Side-chain edits in an antibody Fv modelled against UPF0235 protein TERTU_0220

The surface covered by the binder on TERTU_0220, a UPF0235 protein from Gammaproteobacteria, comprised a strand, the loop that follows it and neighbouring helical segments. It presented a mixture of backbone groups and charged, polar and nonpolar side chains. The binder was an antibody Fv, made of the variable domains of a heavy chain (HC) and a light chain (LC). All structures and binding effects described here were predicted, and none was measured.

Target sequence: MPDHYQWHADHLILHCVLQPKASSDAFAGLQADRLKIRITAPPTDGKANAHLVKYLARQFGVAKSDIEIVRGQLSRQKTLQINHPKHIPADALVEQPKI

Starting design: VH: EVQLVQSGAEVKKPGESLKISCKGSGYTFTDSPLGWVRQMPGKGLEWMGMIFPDADEIRYSPSFQGQVTISADKSITTAYLQWSSLKASDTAMYYCARILDSGSTPGMDPWGQGTLVTVSS VL: DIVMTQTPLSSPVTLGQPASISCRSSQSLLYDNGNILLSWLQQRPGQPPRLLIYKASNRFSGVPDRFSGSGAGTDFTLKISRVEAEDVGVYYCMQSLQLPLTFGGGTKVEIK

The two are predicted to dock like this:
């Protein structure tokens, strides 16, 4: 079963789809094999990407520099790399790596 | 080798329809958006829009919204640009290009060889 | 829309001499963490464009080291340290920070 995330040794890969112009920032469940993320920023542009990175940095307890859009910089469907996440938000539906 | 091969030159009259193609090879077609760029004779480059083939997501430049239709057929790794009714002002070279929409290597590469469209009465 | 303004329009250069091309954006192209979404393209006569420089200063694969890019924020420069005959063509800056993607008006490099 395709997952909306994959763990690697030192980072998390997260597949998402943005819903911009929302009333609040929130994780909004799965849409197909992607985590839906509501953001308050305008539709897809540099501001939306910057806002998404800032939101995810706060949620996963990392610096903004620990988050990279590795695919879909110009798309609402994005793949992000999150280095060394300190926290895993429950609503992201991501299970911590098993030992 | 990553390649984009476009359909051949077209000579048309105003009011005629046209669909030109861009076939990709050497990469996973659904991994990158494919864009269309107009170059009018002696002029610069104008981004017309793009398609994300994996999501069937299409984004148009405001200048071209409603003027053209962008589409793709994933099964033959081909994108299309089409006009329902050509105008003489549509005379131009049309390029397709793979858009590198990653934070590590942004840009447009490769480009197709171009399709010259001539619209004259 | 981000407006991209190039100068000069034409840059006649003696073979073996440097060329310098400027590009200015109407707003910062800094994305985050130092990523600058500014690219340079080369269009030789009768050919499609090709990517030369990405992220303001990174040479794309197969691009000779006589091409270099610099700049930050809104002001960017492409330099050719020693112009060769094969460098004749039109050079475009482009931004990929946001849609619509936009290009500079082009700078023609020619041998005088």

Binder residues carry the prefix HC or LC, and residues without a prefix belong to the target. Numbering is sequential along each chain and follows no antibody scheme.

In the starting model, CDR-H3 ran alongside the target from Ile69 to Leu74, while CDR-H1 and CDR-H2 met Arg71. CDR-H2 and CDR-L3 surrounded Leu74, and CDR-L1 reached Asn49 and Gln73. Each variant was made from the best design so far and compared with it.

1. The paired edits LC Y31E and LC N33D were computed to be unfavorable. In the starting CDR-L1, LC Tyr31 rested against the helical residue Asn49, and LC Asn33 lay at the fringe of Lys64, Ser65 and Ile67. The variant could not be placed reliably on the target, so its contacts were unknown. Removing an aromatic ring and adding negative charges on either side of LC Asp32 could each have been costly, but the effects were not separated. The starting design was retained.

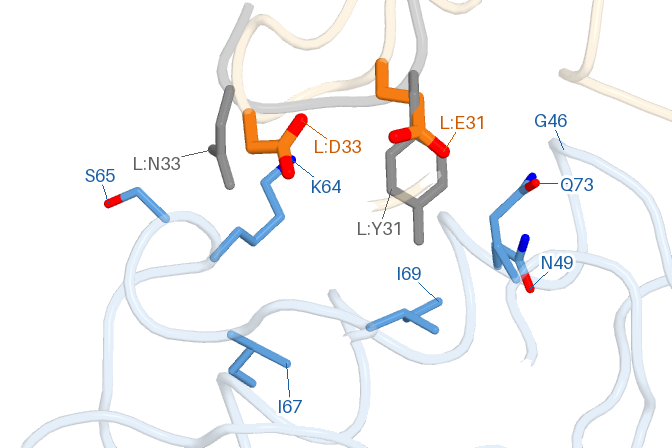
LC Y31E and LC N33D laid onto the earlier design's pose, with old side chains in gray, new ones in orange and target residues, including Asn49, Lys64, Ser65 and Ile67, in blue. Dashes in these pictures mark polar contacts in a single prediction; some don't hold up in repeat predictions, and the text doesn't count them.

2. Combining HC R59N with LC S96N was computed to be neutral. HC Arg59 in CDR-H2 had only grazed Thr44 and Leu74, and the shorter asparagine made no lasting contact. In CDR-L3, LC residue 96 hydrogen-bonded to Gln73 through its backbone, whether it was serine or asparagine. Neither side chain appeared to contribute much in this setting, and the edits were not carried forward.

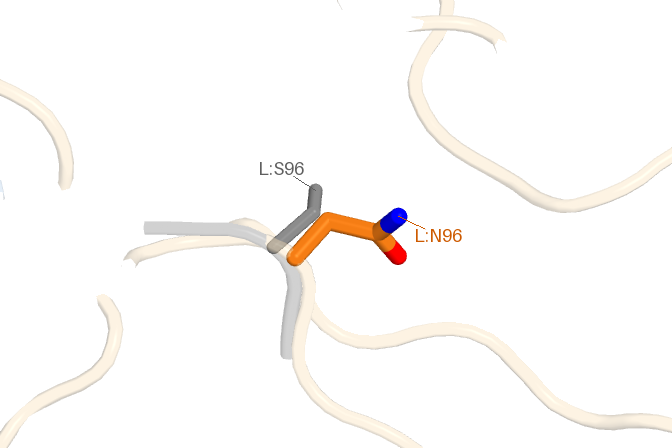
The site of LC S96N, with no target residue near enough to be drawn.

3. LC L99H, in CDR-L3, was computed to be favorable. The leucine had packed against Leu74, whereas the histidine formed a hydrogen bond to Asp45 through its own backbone. Elsewhere, HC Glu57 gained packing against Ser75 and HC Arg59 bonded to the backbone of Leu74, while LC Tyr31 lost its contact with Asn49. Because the new bond at the edited position did not use the imidazole ring, the benefit may have come from a resettling of the loops around this part of the target. The variant became the best design so far.

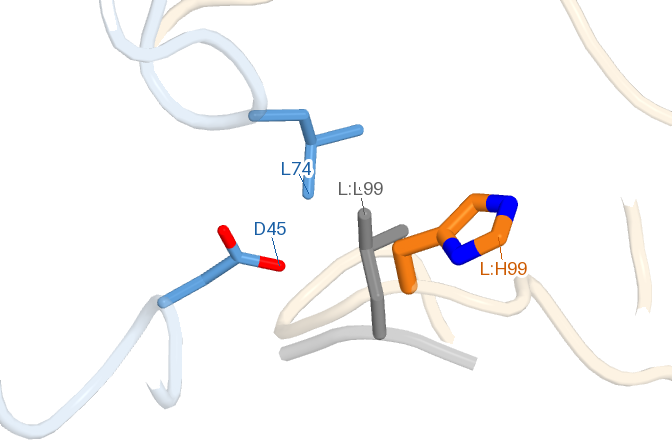
LC L99H beside target residues Asp45 and Leu74.

4. The CDR-H3 edit HC D101G was computed to be strongly unfavorable. HC Asp101 had paired its backbone with those of Gly72 and Gln73, while its side chain hydrogen-bonded to the main chain from Gly72 to Leu74. It also packed along that stretch. With glycine, no dependable binding pose emerged. A carboxylate is well suited to accepting bonds from successive backbone amides in a loop, so the edit probably removed an anchor and may also have loosened CDR-H3. The aspartate was kept.

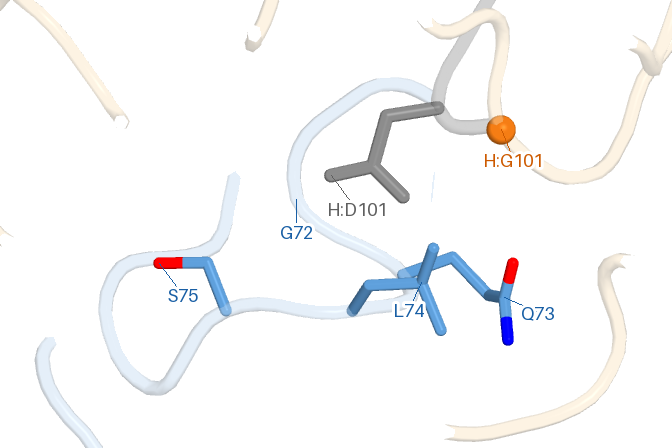
HC D101G superposed on the earlier design's pose, with target residues Gly72, Gln73, Leu74 and Ser75.

5. For LC Y31Q, the effect was computed to be strongly favorable. LC Tyr31 had by this stage been lying against Gln73, and glutamine replaced that packing with a hydrogen bond. Its CDR-L1 neighbours also engaged: LC Asp32 packed against Lys64 and formed a salt bridge with it, and LC Asn35 bonded to Glu68. The packing of HC Glu57 on Ser75 and the bond from the LC Ser96 backbone to Gln73 were lost. A slimmer, flexible amide plausibly suited the polar Gln73 better than a ring and let the loop sit closer. LC Y31Q was carried forward with LC L99H.

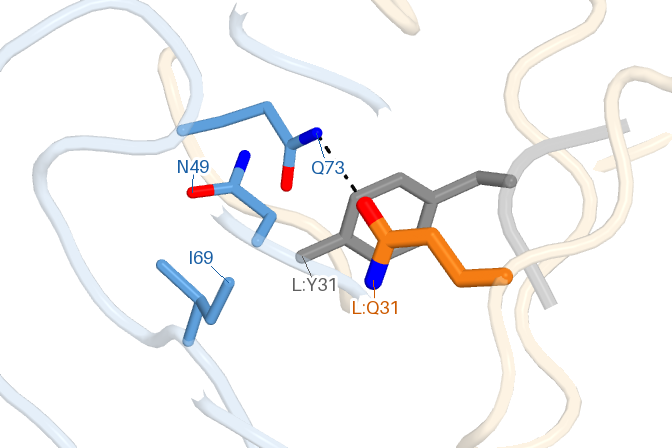
LC Y31Q among target residues Asn49, Ile69 and Gln73.

6. Made alone, LC N33D was computed to be strongly unfavorable. In the best design so far, LC Asn33 hydrogen-bonded to the backbone of Ile67 in the target strand. Aspartate only brushed Val53, Lys64, Ser65 and Ile67, and the bond between LC Asn35 and Glu68 disappeared. New contacts from LC Gln31 to Asn49 and from LC Leu37 to Gln73 did not compensate. Asparagine and aspartate are similar in shape, but only the amide can donate a hydrogen bond to a backbone carbonyl, which was the likely requirement here. The edit was discarded.

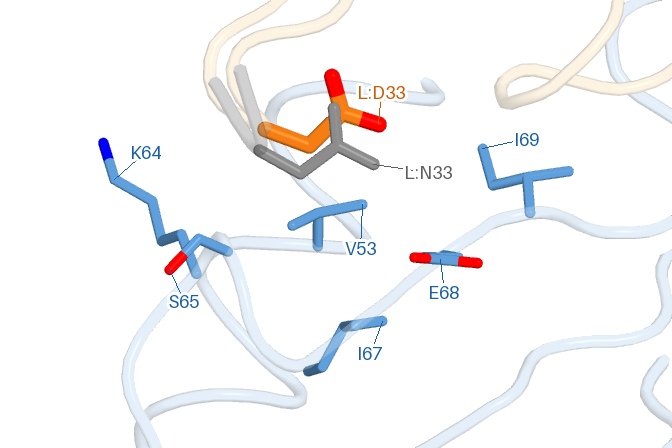
LC N33D with nearby target residues, including Val53, Lys64, Ile67 and Glu68.

7. HC I99L, near the base of CDR-H3, was computed to be unfavorable. Isoleucine and leucine both made only marginal contact with Leu74, so the contacts did not explain the result. Moving the side-chain branch away from the beta carbon might have altered how this residue supported the loop. The best design so far was unchanged.

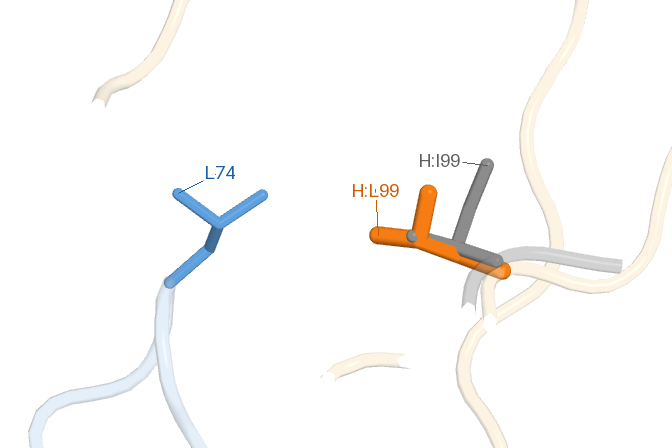
HC I99L next to target residue Leu74.

8. Lengthening an acidic side chain through HC D101E was computed to be strongly unfavorable. Glutamate still bonded to the main chain from Gly72 to Leu74, but it lacked the aspartate's backbone pairing with Gly72 and Gln73 and its packing against Leu74. HC Ser102 also lost contact with Val70, HC Gly103 its backbone bond to Ile69, and LC Asn35 its bond to Glu68. The only gains were packing by HC Glu57 on Ser75 and LC Leu37 on Gln73. The extra methylene apparently allowed the carboxylate to reach its site only by displacing CDR-H3. Aspartate was again retained.

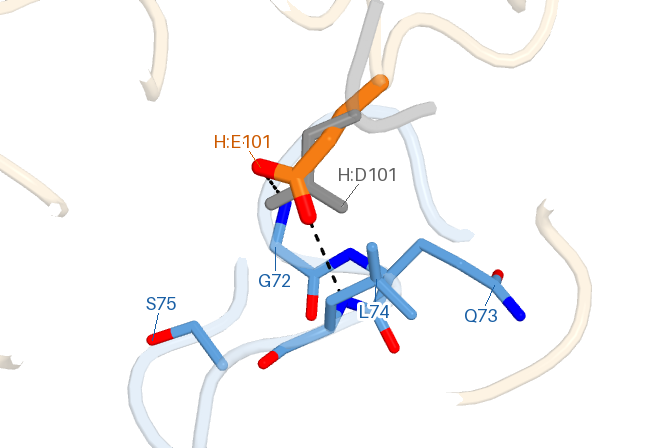
HC D101E at the target loop from Gly72 to Ser75.

9. Together, HC I99V and LC D32I were computed to be favorable. HC Val99, beta-branched like the isoleucine it replaced, remained at the margin of Leu74. LC Ile32 gave up the aspartate's salt bridge to Lys64 and instead nestled against Ala50, Val53, Lys54 and Lys64. HC Ser102 lost a bond to the Ile69 backbone. Alanine, valine and the aliphatic stems of lysines can form a nonpolar patch, which offered a plausible reason for the gain, although neither edit was tested alone. Both were carried forward.

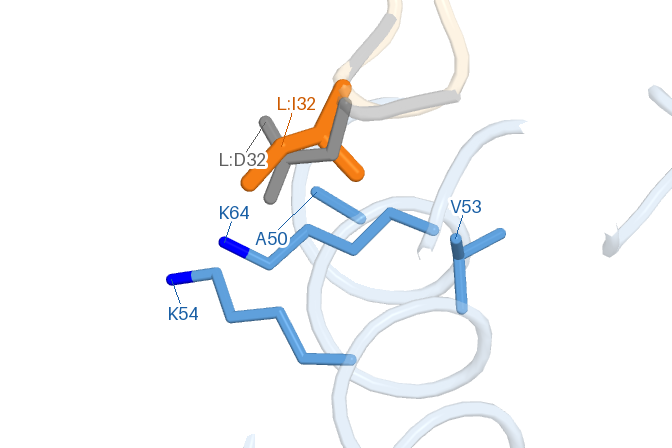
LC D32I with target residues Ala50, Val53, Lys54 and Lys64.

10. The combination of LC I32D and LC N33E was computed to be unfavorable. Aspartate at LC position 32 kept only glancing contact with Ala50 and Val53, and LC Glu33 found no stable partner in place of the Ile67 backbone. LC Gln31 gained contacts with Gly46 and Asn49, but hydrogen bonds from HC Ser102 to Val70, LC Asn35 to Glu68 and LC Leu97 to Gln73 were lost. The loss of nonpolar packing and of an amide donor could both have contributed. Neither edit was kept.

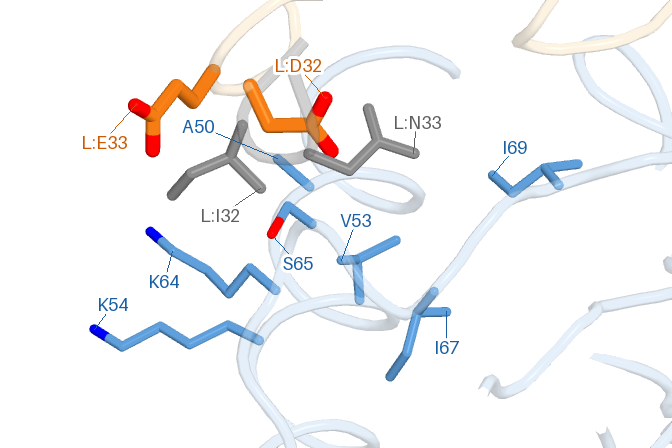
LC I32D and LC N33E facing target residues that include Ala50, Val53, Lys64 and Ile67.

11. When HC D101G was applied to the updated design, it was computed to be strongly unfavorable. The aspartate had held the same network along Gly72, Gln73 and Leu74 as in variant 4, and its removal again left the pose uncertain. The edits adopted since then evidently could not substitute for this anchor, and the variant was set aside.

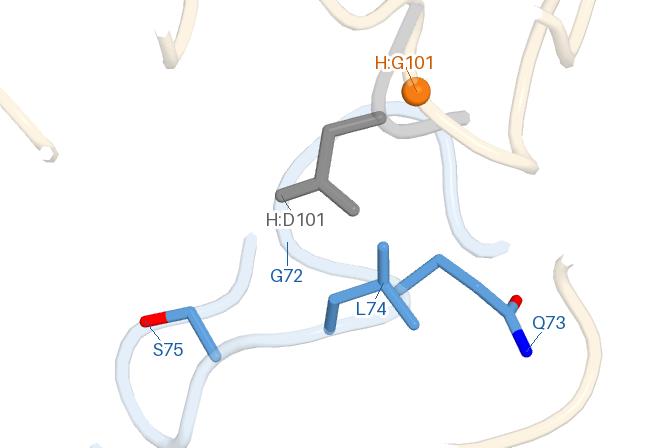
HC D101G overlaid on the earlier design's pose, alongside target residues Gly72 to Ser75.

12. HC G103N with LC Q98H was computed to be unfavorable. In CDR-H3, HC Asn103 preserved the glycine's backbone bond to Ile69, packed against that residue and added a bond to Gln73. In CDR-L3, LC His98 kept the glutamine's bond to the Gly46 backbone but packed against Thr44 and Gly46 instead of Asp45. LC Leu37 gained contact with Gln73, while HC Ser102 lost its bond to the Val70 backbone. These exchanges gave no clear explanation, although strain from replacing a loop glycine was one possibility. The pair was not adopted.

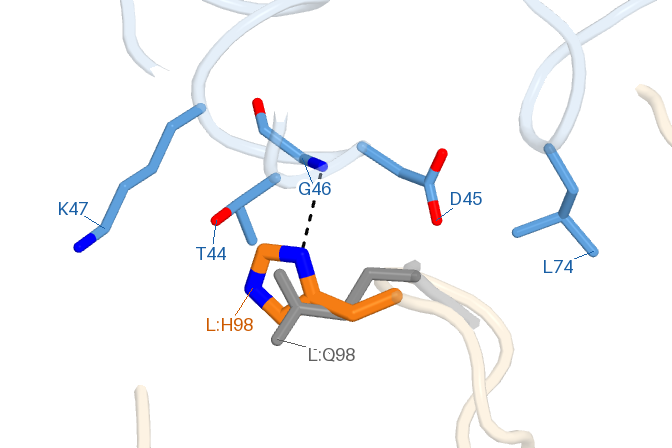
LC Q98H near target residues including Thr44, Asp45 and Gly46.

13. The edit LC Q31T was computed to be unfavorable. Glutamine had hydrogen-bonded to Gln73, whereas threonine had no persistent contact with the target. Bonds from HC Ser102 and LC Gln98 to the backbones of Val70 and Gly46, respectively, also lapsed, though LC Leu37 gained packing on Gln73. Threonine was probably too short to bridge the gap, which, taken with variant 5, suggested that the position needed polar reach without aromatic bulk. Glutamine stayed.

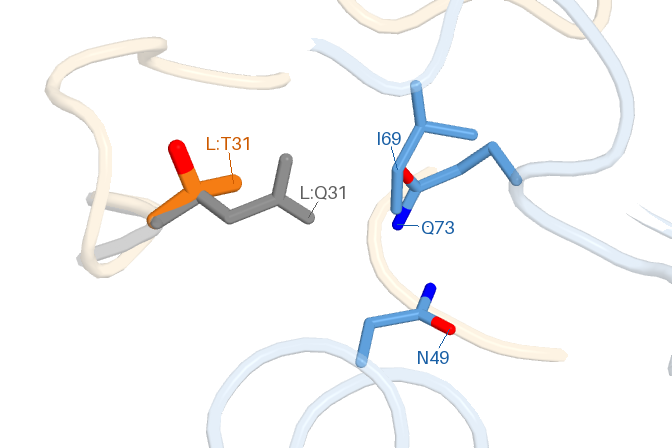
LC Q31T shown with target residues Asn49, Ile69 and Gln73.

14. Jointly, HC D31G and HC D54G were computed to be neutral. The aspartates, in CDR-H1 and CDR-H2, had formed salt bridges with Arg71, against which HC Asp31 also packed. HC Gly31 retained only its backbone bond to Arg71, and HC Gly54 no longer engaged the target. The salt bridges thus seemed to add little, perhaps because their attraction was offset by the cost of shedding water. The edits were not taken up.

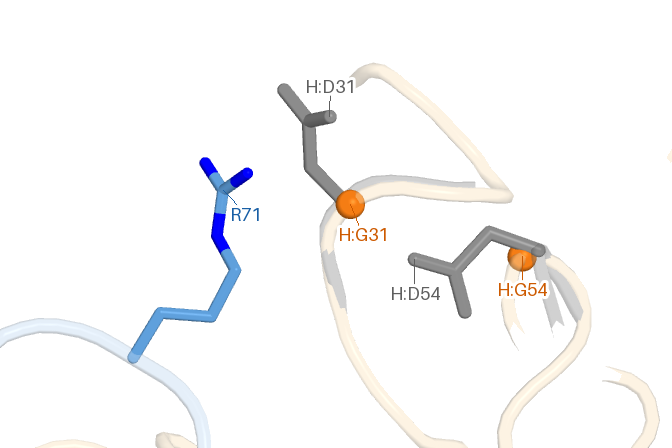
HC D31G and HC D54G around target residue Arg71.

15. The CDR-H1 edits HC T30E and HC D31E were computed to make no appreciable difference. HC residue 30 lost its backbone bond to Arg71 and merely skirted it. HC Glu31 kept the backbone bond and packing of the aspartate, but not the salt bridge. As in variant 14, the surroundings of Arg71 appeared tolerant of change, and the best design so far was retained.

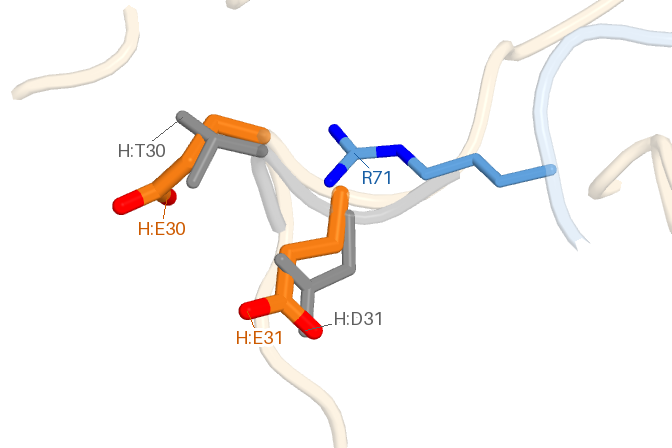
HC T30E and HC D31E beside target residue Arg71.

The best design overall was variant 9, which carried HC I99V, LC Y31Q, LC D32I and LC L99H. Relative to the start, these edits together were computed to be strongly favorable, and the interface was predicted with confidence.

Final design: VH: EVQLVQSGAEVKKPGESLKISCKGSGYTFTDSPLGWVRQMPGKGLEWMGMIFPDADEIRYSPSFQGQVTISADKSITTAYLQWSSLKASDTAMYYCARVLDSGSTPGMDPWGQGTLVTVSS VL: DIVMTQTPLSSPVTLGQPASISCRSSQSLLQINGNILLSWLQQRPGQPPRLLIYKASNRFSGVPDRFSGSGAGTDFTLKISRVEAEDVGVYYCMQSLQHPLTFGGGTKVEIK

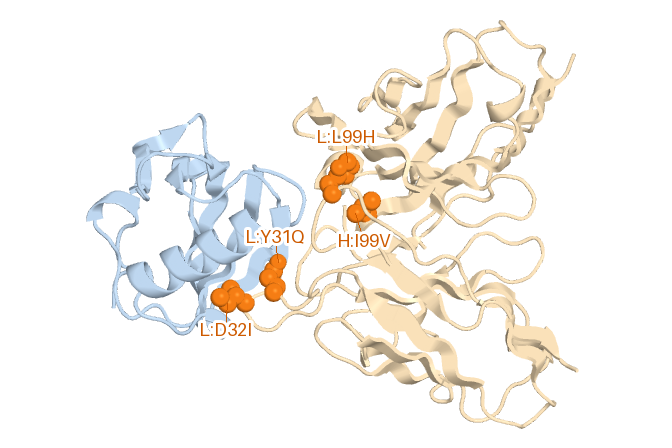
The whole final complex, with the target in pale blue, the binder in pale orange and the side chains that differ from the start as orange spheres.

Taken together, the predictions favored a binder that recognised the target's backbone from Ile67 to Leu74. They called for aspartate at HC 101 to grip the loop from Gly72 to Leu74, and for asparagine at LC 33, probably as a donor to Ile67. They also favored glutamine at LC 31 to reach Gln73, histidine at LC 99 near Asp45 and, as a pair, a nonpolar isoleucine at LC 32 against the helical patch with a beta-branched valine at HC 99. HC Met50, HC Phe52 and LC Leu101 enclosed Leu74 in the model but were never varied, while the salt bridges to Arg71 appeared dispensable.

The predictions weighed most heavily against removing or lengthening the HC Asp101 side chain and against aspartate at LC 33. They also disfavored a bulky tyrosine or short threonine at LC 31, leucine at HC 99, the paired acidic edits tried in CDR-L1, and HC G103N combined with LC Q98H.